Q: The target is a YlxR family protein from the Terrabacteria group, possibly a single domain: MAPRTGPERTCVGCRTSGSKLDLIRIVRTPHGEVRVDATGRAPGRGAYVHADRACATAAIAHGSLARSLRVGLRAEEAARLGNEIEREIERDVRR

The starting binder is a nanobody: QVQLVESGGGLVQPGGSLRLSCAASGFNIKNSFMTWVRQAPGKGPEWIATILTNGNAAYDDSTKGRFTISRDNAKNTLYLQMTSLKPEDTALYYCAKHDGGWGGDPTRYIDYRGPGTQVTVSS

Backbone model:
């Protein structure tokens, strides 16, 4: 069986590539807000993490997500973003 | 006043195990990102692991599978369980509290840290 093909992106949590379909896009909007981008098309600077708790946790804890988005995140903001990512993982599993 | 005090370091043979403790006061560790960092003489600080407020943990690749970060919120204490220790693990180990910062770098944006506990792995 041939592997699925499509655009690949690097996960900022584990630093390995994956299909865009297996990644969650996090966006820094033009207004400076950082949030999950469920559409994959929201305007702003984007970063990708696997739909996986370990990758999301690593990206937040090591600071690679904030660095990739060129934004400062307070611990409270990072925790809220982490919860948003976990909710997106749960939605992704259900589809 | 925030204080962090590490303990549990010492001399151990290669392959051995140690459990480091970090007693926190002046804040509740359950509400902060808590991090272990190590630094060997003449080298820069090296991130080991971070535990987030939700309890999820992330680890540097070099110690993944050998070291485990954990906490006891009731005792307000952070732990690092180290196994399969190697001479390369010899360093000063300290815990750190993060309240935020640009980039989220656990080695550069530490709000508070302890004085550290020495771990020496030698035959």
């Amino acid at each position: 069986m041939a592997p699925r093909t499509g655009p690949e992106r690097t996960c900022v949590g584990c630093r390995t590539s994956g299909s865009k379909l297996d990644l969650i896009r996090i966006v820094r909007t033009p207004h400076g807000e950082v949030r999950v981008d469920a559409t994959g098309r929201a305007p702003g600077r984007g970063a990708y993490v696997h739909a996986d708790r370990a990758c999301a946790t690593a990206a937040i804890a090591h600071g690679s997500l904030a660095r990739s988005l060129r934004v400062g995140l307070r611990a409270e903001e990072a925790a809220r973003l982490g919860n948003e990512i976990e909710r997106e993982i749960e939605r992704d599993v259900r589809r | 006043q925030v204080q962090l005090v590490e303990s549990g370091g010492g001399l151990v043979q290669p392959g051995g195990s140690l459990r480091l403790s970090c007693a926190a006061s002046g804040f509740n560790i359950k509400n902060s990102f808590m991090t272990w960092v190590r630094q060997a003489p003449g080298k820069g600080p090296e991130w080991i692991a971070t535990i987030l407020t939700n309890g999820n943990a992330a680890y540097d690749d070099s110690t993944k599978g050998r070291f485990t970060i954990s906490r006891d919120n009731a005792k307000n204490t952070l732990y690092l369980q180290m196994t399969s220790l190697k001479p390369e693990d010899t360093a000063l180990y300290y815990c750190a509290k993060h309240d935020g910062g640009w980039g989220g770098d656990p080695t550069r944006y530490i709000d508070y840290r302890g004085p550290g506990t020495q771990v020496t792995v030698s035959s």

Where does it sit?

A: Its CDR2 lies against a target helix carrying T57, I60 and A61, while CDR3 follows the target loop around L73. Numbering is sequential along each chain, not an antibody scheme. All structures and outcomes here are computed predictions, untested by experiment.

Q: Does G to V at position 101 make a stronger binder, a weaker one, or no change?

A: A stronger one, as predicted, so it becomes the incumbent, the best design so far and the base for further mutations. This CDR3 residue keeps its backbone hydrogen bond with target L73 and now also packs against it, probably burying more nonpolar surface.

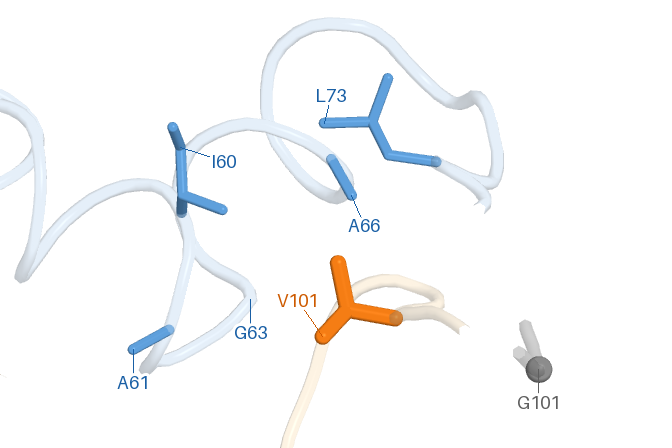
G to V at position 101, old residue gray and new orange, with target I60, A61 and L73 in blue. In every panel, a dashed line is a polar contact in that particular model; the text counts only contacts that most of the models share.

Q: Would ordering G to V at position 103 give me a better binder?

A: No, a worse one is predicted. In CDR3, G103 grazes target G63, A66 and R67. Valine meets target R70 and V71, but binder N56 loses its hydrogen bond to target E86, and binder P106 leaves target H62. The added bulk may shift the pose.

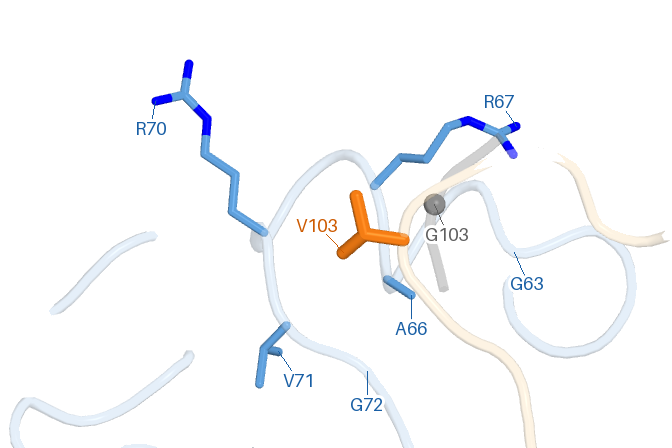
G to V at position 103, with target R67, R70 and V71.

Q: What happens to affinity with D to E at position 99?

A: Predicted affinity holds steady, so D99 stays. Either CDR3 residue bonds backbone to backbone with target A75, which plausibly makes side-chain length unimportant.

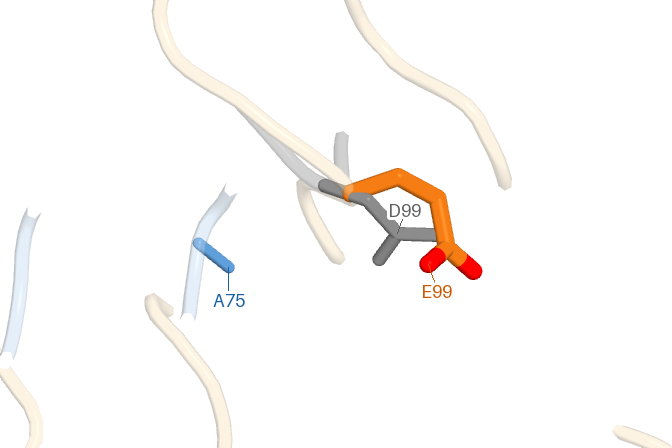
D to E at position 99, with target A75.

Q: How would you describe the impact of V to L at position 101?

A: Most likely negative, by the predictions. The backbone bond to target L73 survives, but packing moves from L73 to target I60. The shorter, beta-branched valine seems to fit the loop better, and it stays.

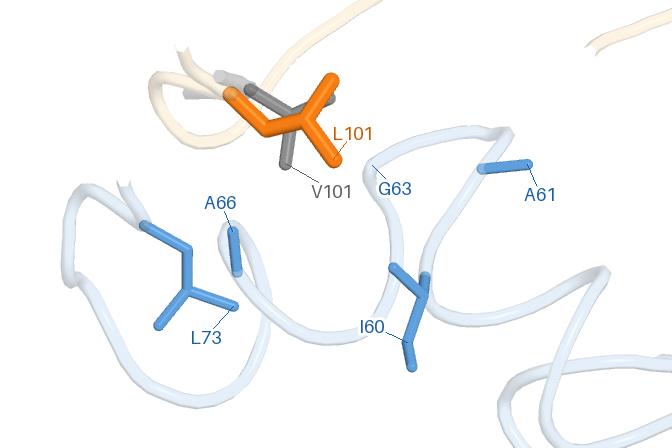
V to L at position 101, with target I60 and L73.

Q: With Y to E at position 59, does the design bind more or less avidly than the incumbent?

A: About equally, as modelled, so the mutation is dropped. Y59 in CDR2 only brushes target H62, and glutamate finds no lasting contact, so there is apparently little to lose.

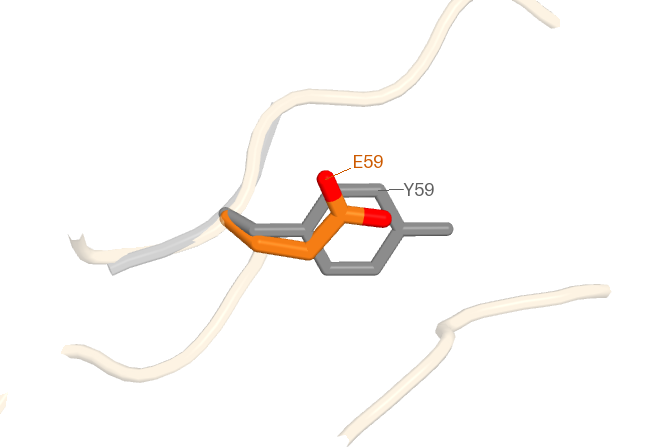
Y to E at position 59, with no target residue near enough to draw.

Q: Can Y to N at position 59 be regarded as beneficial?

A: No, it is predicted to be inconsequential. Asparagine also gives up the faint touch on target H62, again suggesting a peripheral position. Y59 stays.

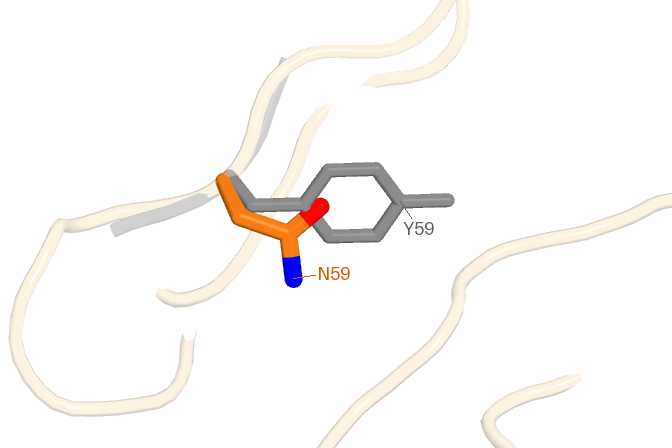
Y to N at position 59, with no target residue within drawing range.

Q: How does P to Q at position 106 sort: stronger, weaker or unchanged?

A: Weaker, in the prediction. P106 in CDR3 rests on target H62. Glutamine keeps that contact and adds a hydrogen bond to its backbone, so the contacts don't explain the loss. Perhaps proline's rigidity steadies the loop.

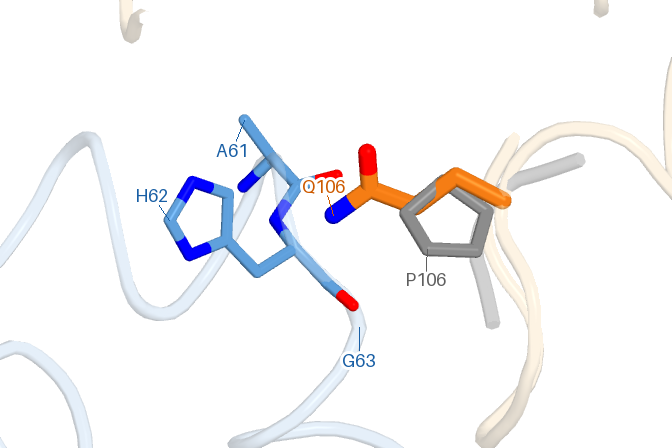
P to Q at position 106, with target A61, H62 and G63.

Q: Would G to K at position 103 with P to T at position 106 give me a better binder?

A: No, expect a worse one. K103 reaches target R70 and V71, and T106 still meets target H62, but binder L52 loses target I60 and binder N56 its bond to target E86. This echoes valine at 103, though neither mutation can be blamed alone.

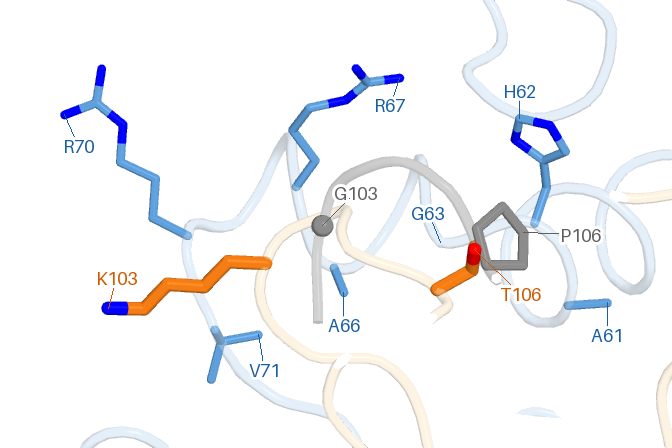
G to K at position 103 and P to T at position 106, with target H62, R70 and V71.

Q: What does L to I at position 52 do to affinity?

A: Computed affinity stays level, and L52 remains. Isoleucine at this CDR2 position keeps target T57 and A61 but loses I60, a contact that appears dispensable here.

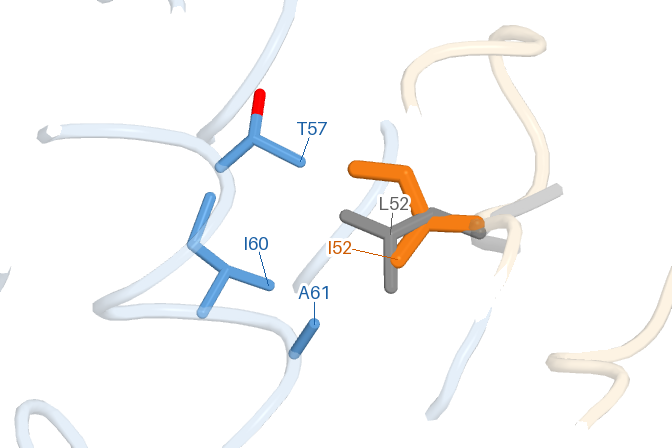
L to I at position 52, with target T57, I60 and A61.

Q: What is the impact of L to W at position 52 with T to S at position 53?

A: Most likely negative, as modelled. W52 covers target T57, I60 and A61 as leucine does, and binder position 53 still skims target A75 and A79. However, binder N56 loses target R53 and E86, and binder A58 loses target A58. The large ring may push CDR2 away, but its effect isn't isolated.

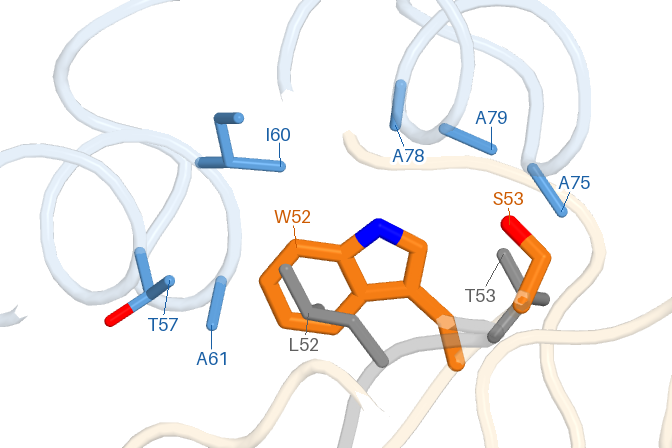
L to W at position 52 and T to S at position 53, with target T57, I60, A61 and A75.

Q: Is binding more or less avid with A to L at position 58?

A: Far less avid, by prediction. Binder A58 in CDR2 sits against target T57 and A58, whereas the leucine design has no reliable placement. There is probably too little room.

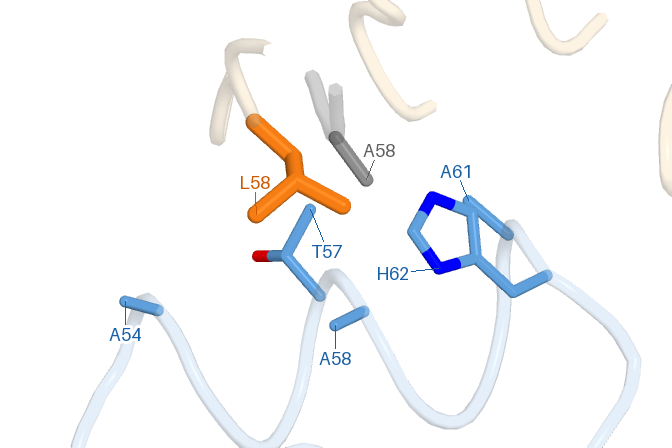
A to L at position 58, with target T57, A58 and A61.

Q: Is G to D at position 104 beneficial for engaging the target?

A: No, its computed effect is inconsequential, so G104 stays. This CDR3 glycine lightly touches target H62, G63 and R67. Aspartate adds a backbone hydrogen bond to H62, plus packing and a salt bridge with R67. The cost of shedding water may cancel those gains.

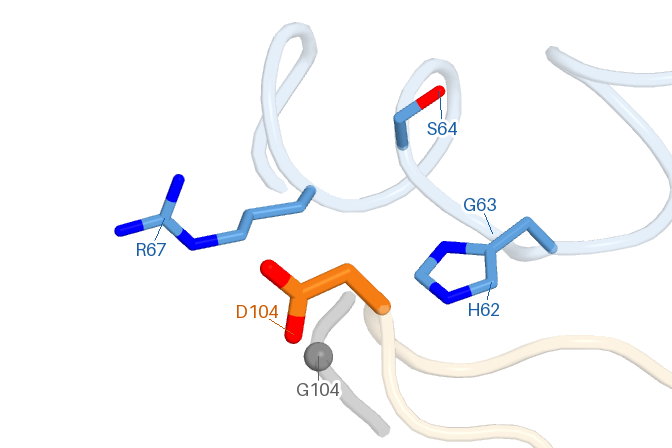
G to D at position 104, with target H62, G63 and R67.

Q: Stronger, weaker or no change for A to P at position 58?

A: Much weaker, the predictions say. Alanine's fit against target T57 and A58 gives way to an uncertain pose. Proline may distort the binder's strand or, like leucine, crowd the helix.

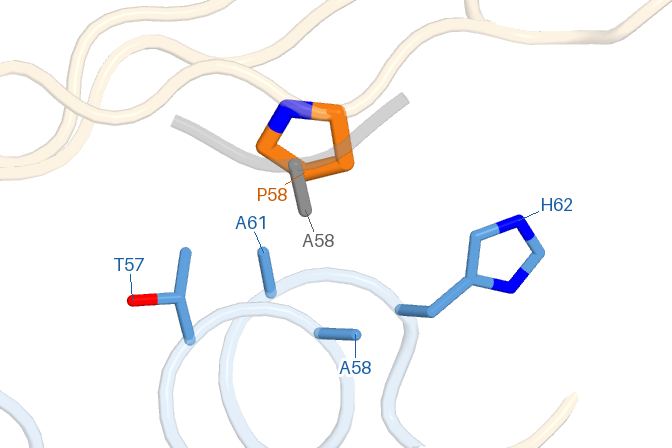
A to P at position 58, with target T57, A58 and H62.

Q: Would I get a better binder by ordering T to Y at position 50?

A: No, an equivalent one is expected, so T50 stays. This CDR2 residue touches target A61, and tyrosine adds H62. Binder T53 gains target A75, while F33 in CDR1 trades target I60, A75 and A78 for A61. Gains and losses seem to balance.

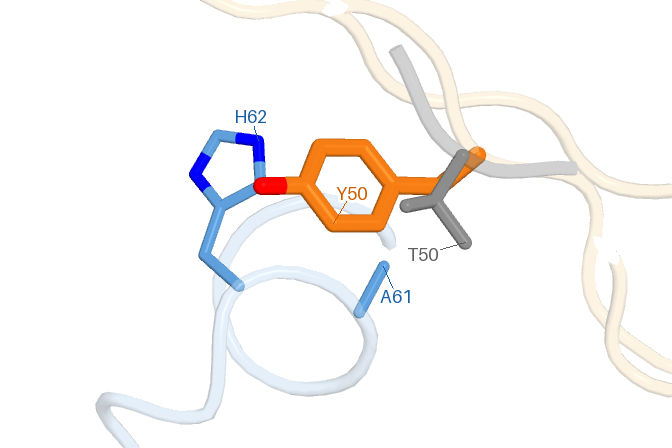
T to Y at position 50, with target A61 and H62.

Q: What happens to affinity with D to E at position 105 and Y to W at position 109?

A: Predicted affinity rises, and both CDR3 mutations enter the incumbent. D105 grazes target R67, while E105 has no steady partner. Unlike Y109, W109 lies against target H62 and G63. Target I60 also passes from binder F33 to V101. The broader ring is a plausible cause, but neither mutation is assessed alone.

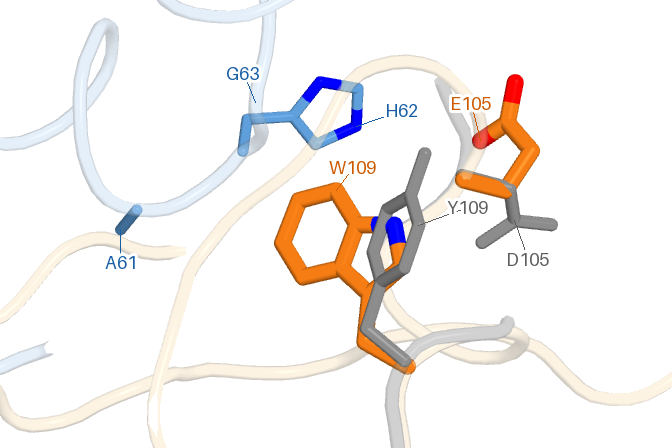
D to E at position 105 and Y to W at position 109, with target A61, H62 and G63.

Q: How would you describe the effect of G to V at position 100?

A: Most likely positive, as computed, and it joins the incumbent. Glycine here in CDR3 scarcely reaches target L73, R74 and A75, while valine packs along G72, L73 and R74. Binder F33 gains target R74, though V101 loses target I60. Valine probably covers the target loop better and may stiffen CDR3.

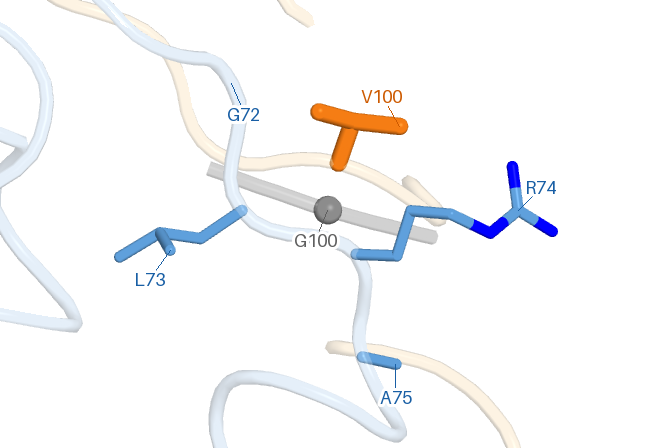
G to V at position 100, with target G72, L73 and R74.

Q: With N to H at position 56 and D to F at position 99, is binding more or less avid?

A: Far less avid, as modelled. In CDR2, H56 still lies on target R53 and T57 but hydrogen-bonds to R53 instead of E86. F99 keeps the backbone bond with target A75, while binder V101 stops packing on target L73. Either mutation could be responsible.

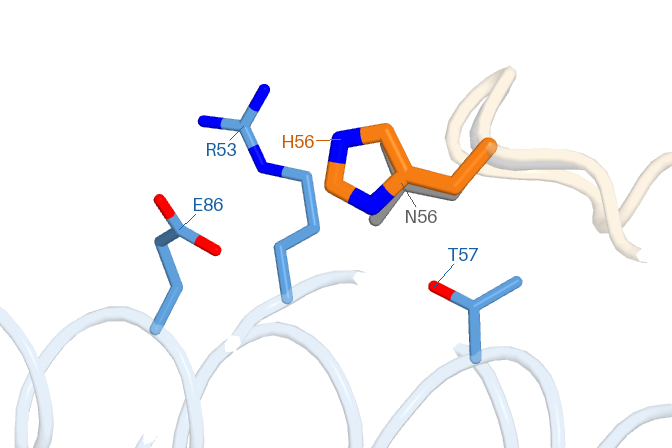
N to H at position 56, with target R53, T57 and E86.

Q: Can A to E at position 57 with V to S at position 101 be considered beneficial?

A: No, the pair is predicted to be detrimental. Binder position 57 in CDR2 hardly meets target T57 either way. S101 keeps the backbone bond with target L73 and hydrogen-bonds to the backbone of target I60, a residue binder F33 regains. Valine's nonpolar packing on L73 disappears, which may outweigh those gains, though the glutamate could contribute.

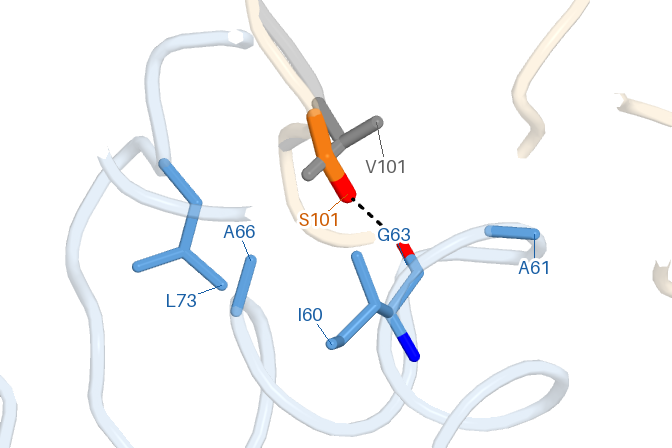
V to S at position 101, with target I60 and L73.

Q: Which design is best overall?

A: The incumbent, with G to V at positions 100 and 101, D to E at position 105 and Y to W at position 109. It is predicted to bind far better than the start, with moderate confidence in its interface: QVQLVESGGGLVQPGGSLRLSCAASGFNIKNSFMTWVRQAPGKGPEWIATILTNGNAAYDDSTKGRFTISRDNAKNTLYLQMTSLKPEDTALYYCAKHDVVWGGEPTRWIDYRGPGTQVTVSS

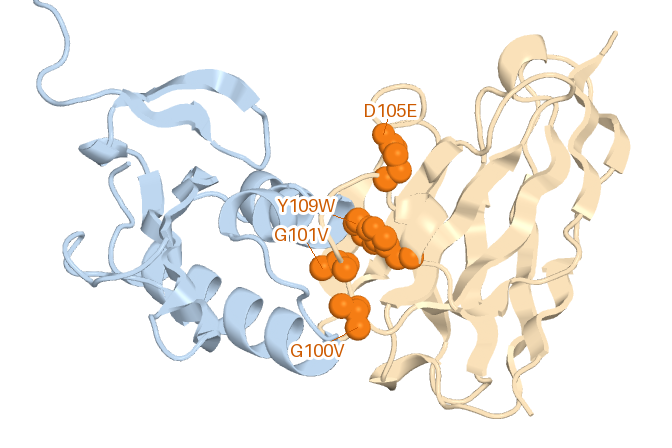
The final complex, target pale blue and binder pale orange, with side chains that differ from the start as orange spheres.

Q: What does this target want from a binder?

A: The predictions favor compact nonpolar side chains, here valines, at binder positions 100 and 101 along target G72 to R74, with backbone bonds from positions 99 and 101. Around target H62 they favor framework W47, P106 and probably W109, which is seen only alongside E105. Binder F33 covers target R74, A75 and A78. The helix around target T57 appears to suit a small alanine at binder position 58, leucine or isoleucine at 52, and N56 reaching across to target E86.

They argue against leucine or proline at binder position 58, leucine at 101, added bulk at 103 and replacing P106. In these predictions, an extra hydrogen bond or salt bridge is not enough, and the favored designs add close packing while preserving the CDR2 contacts.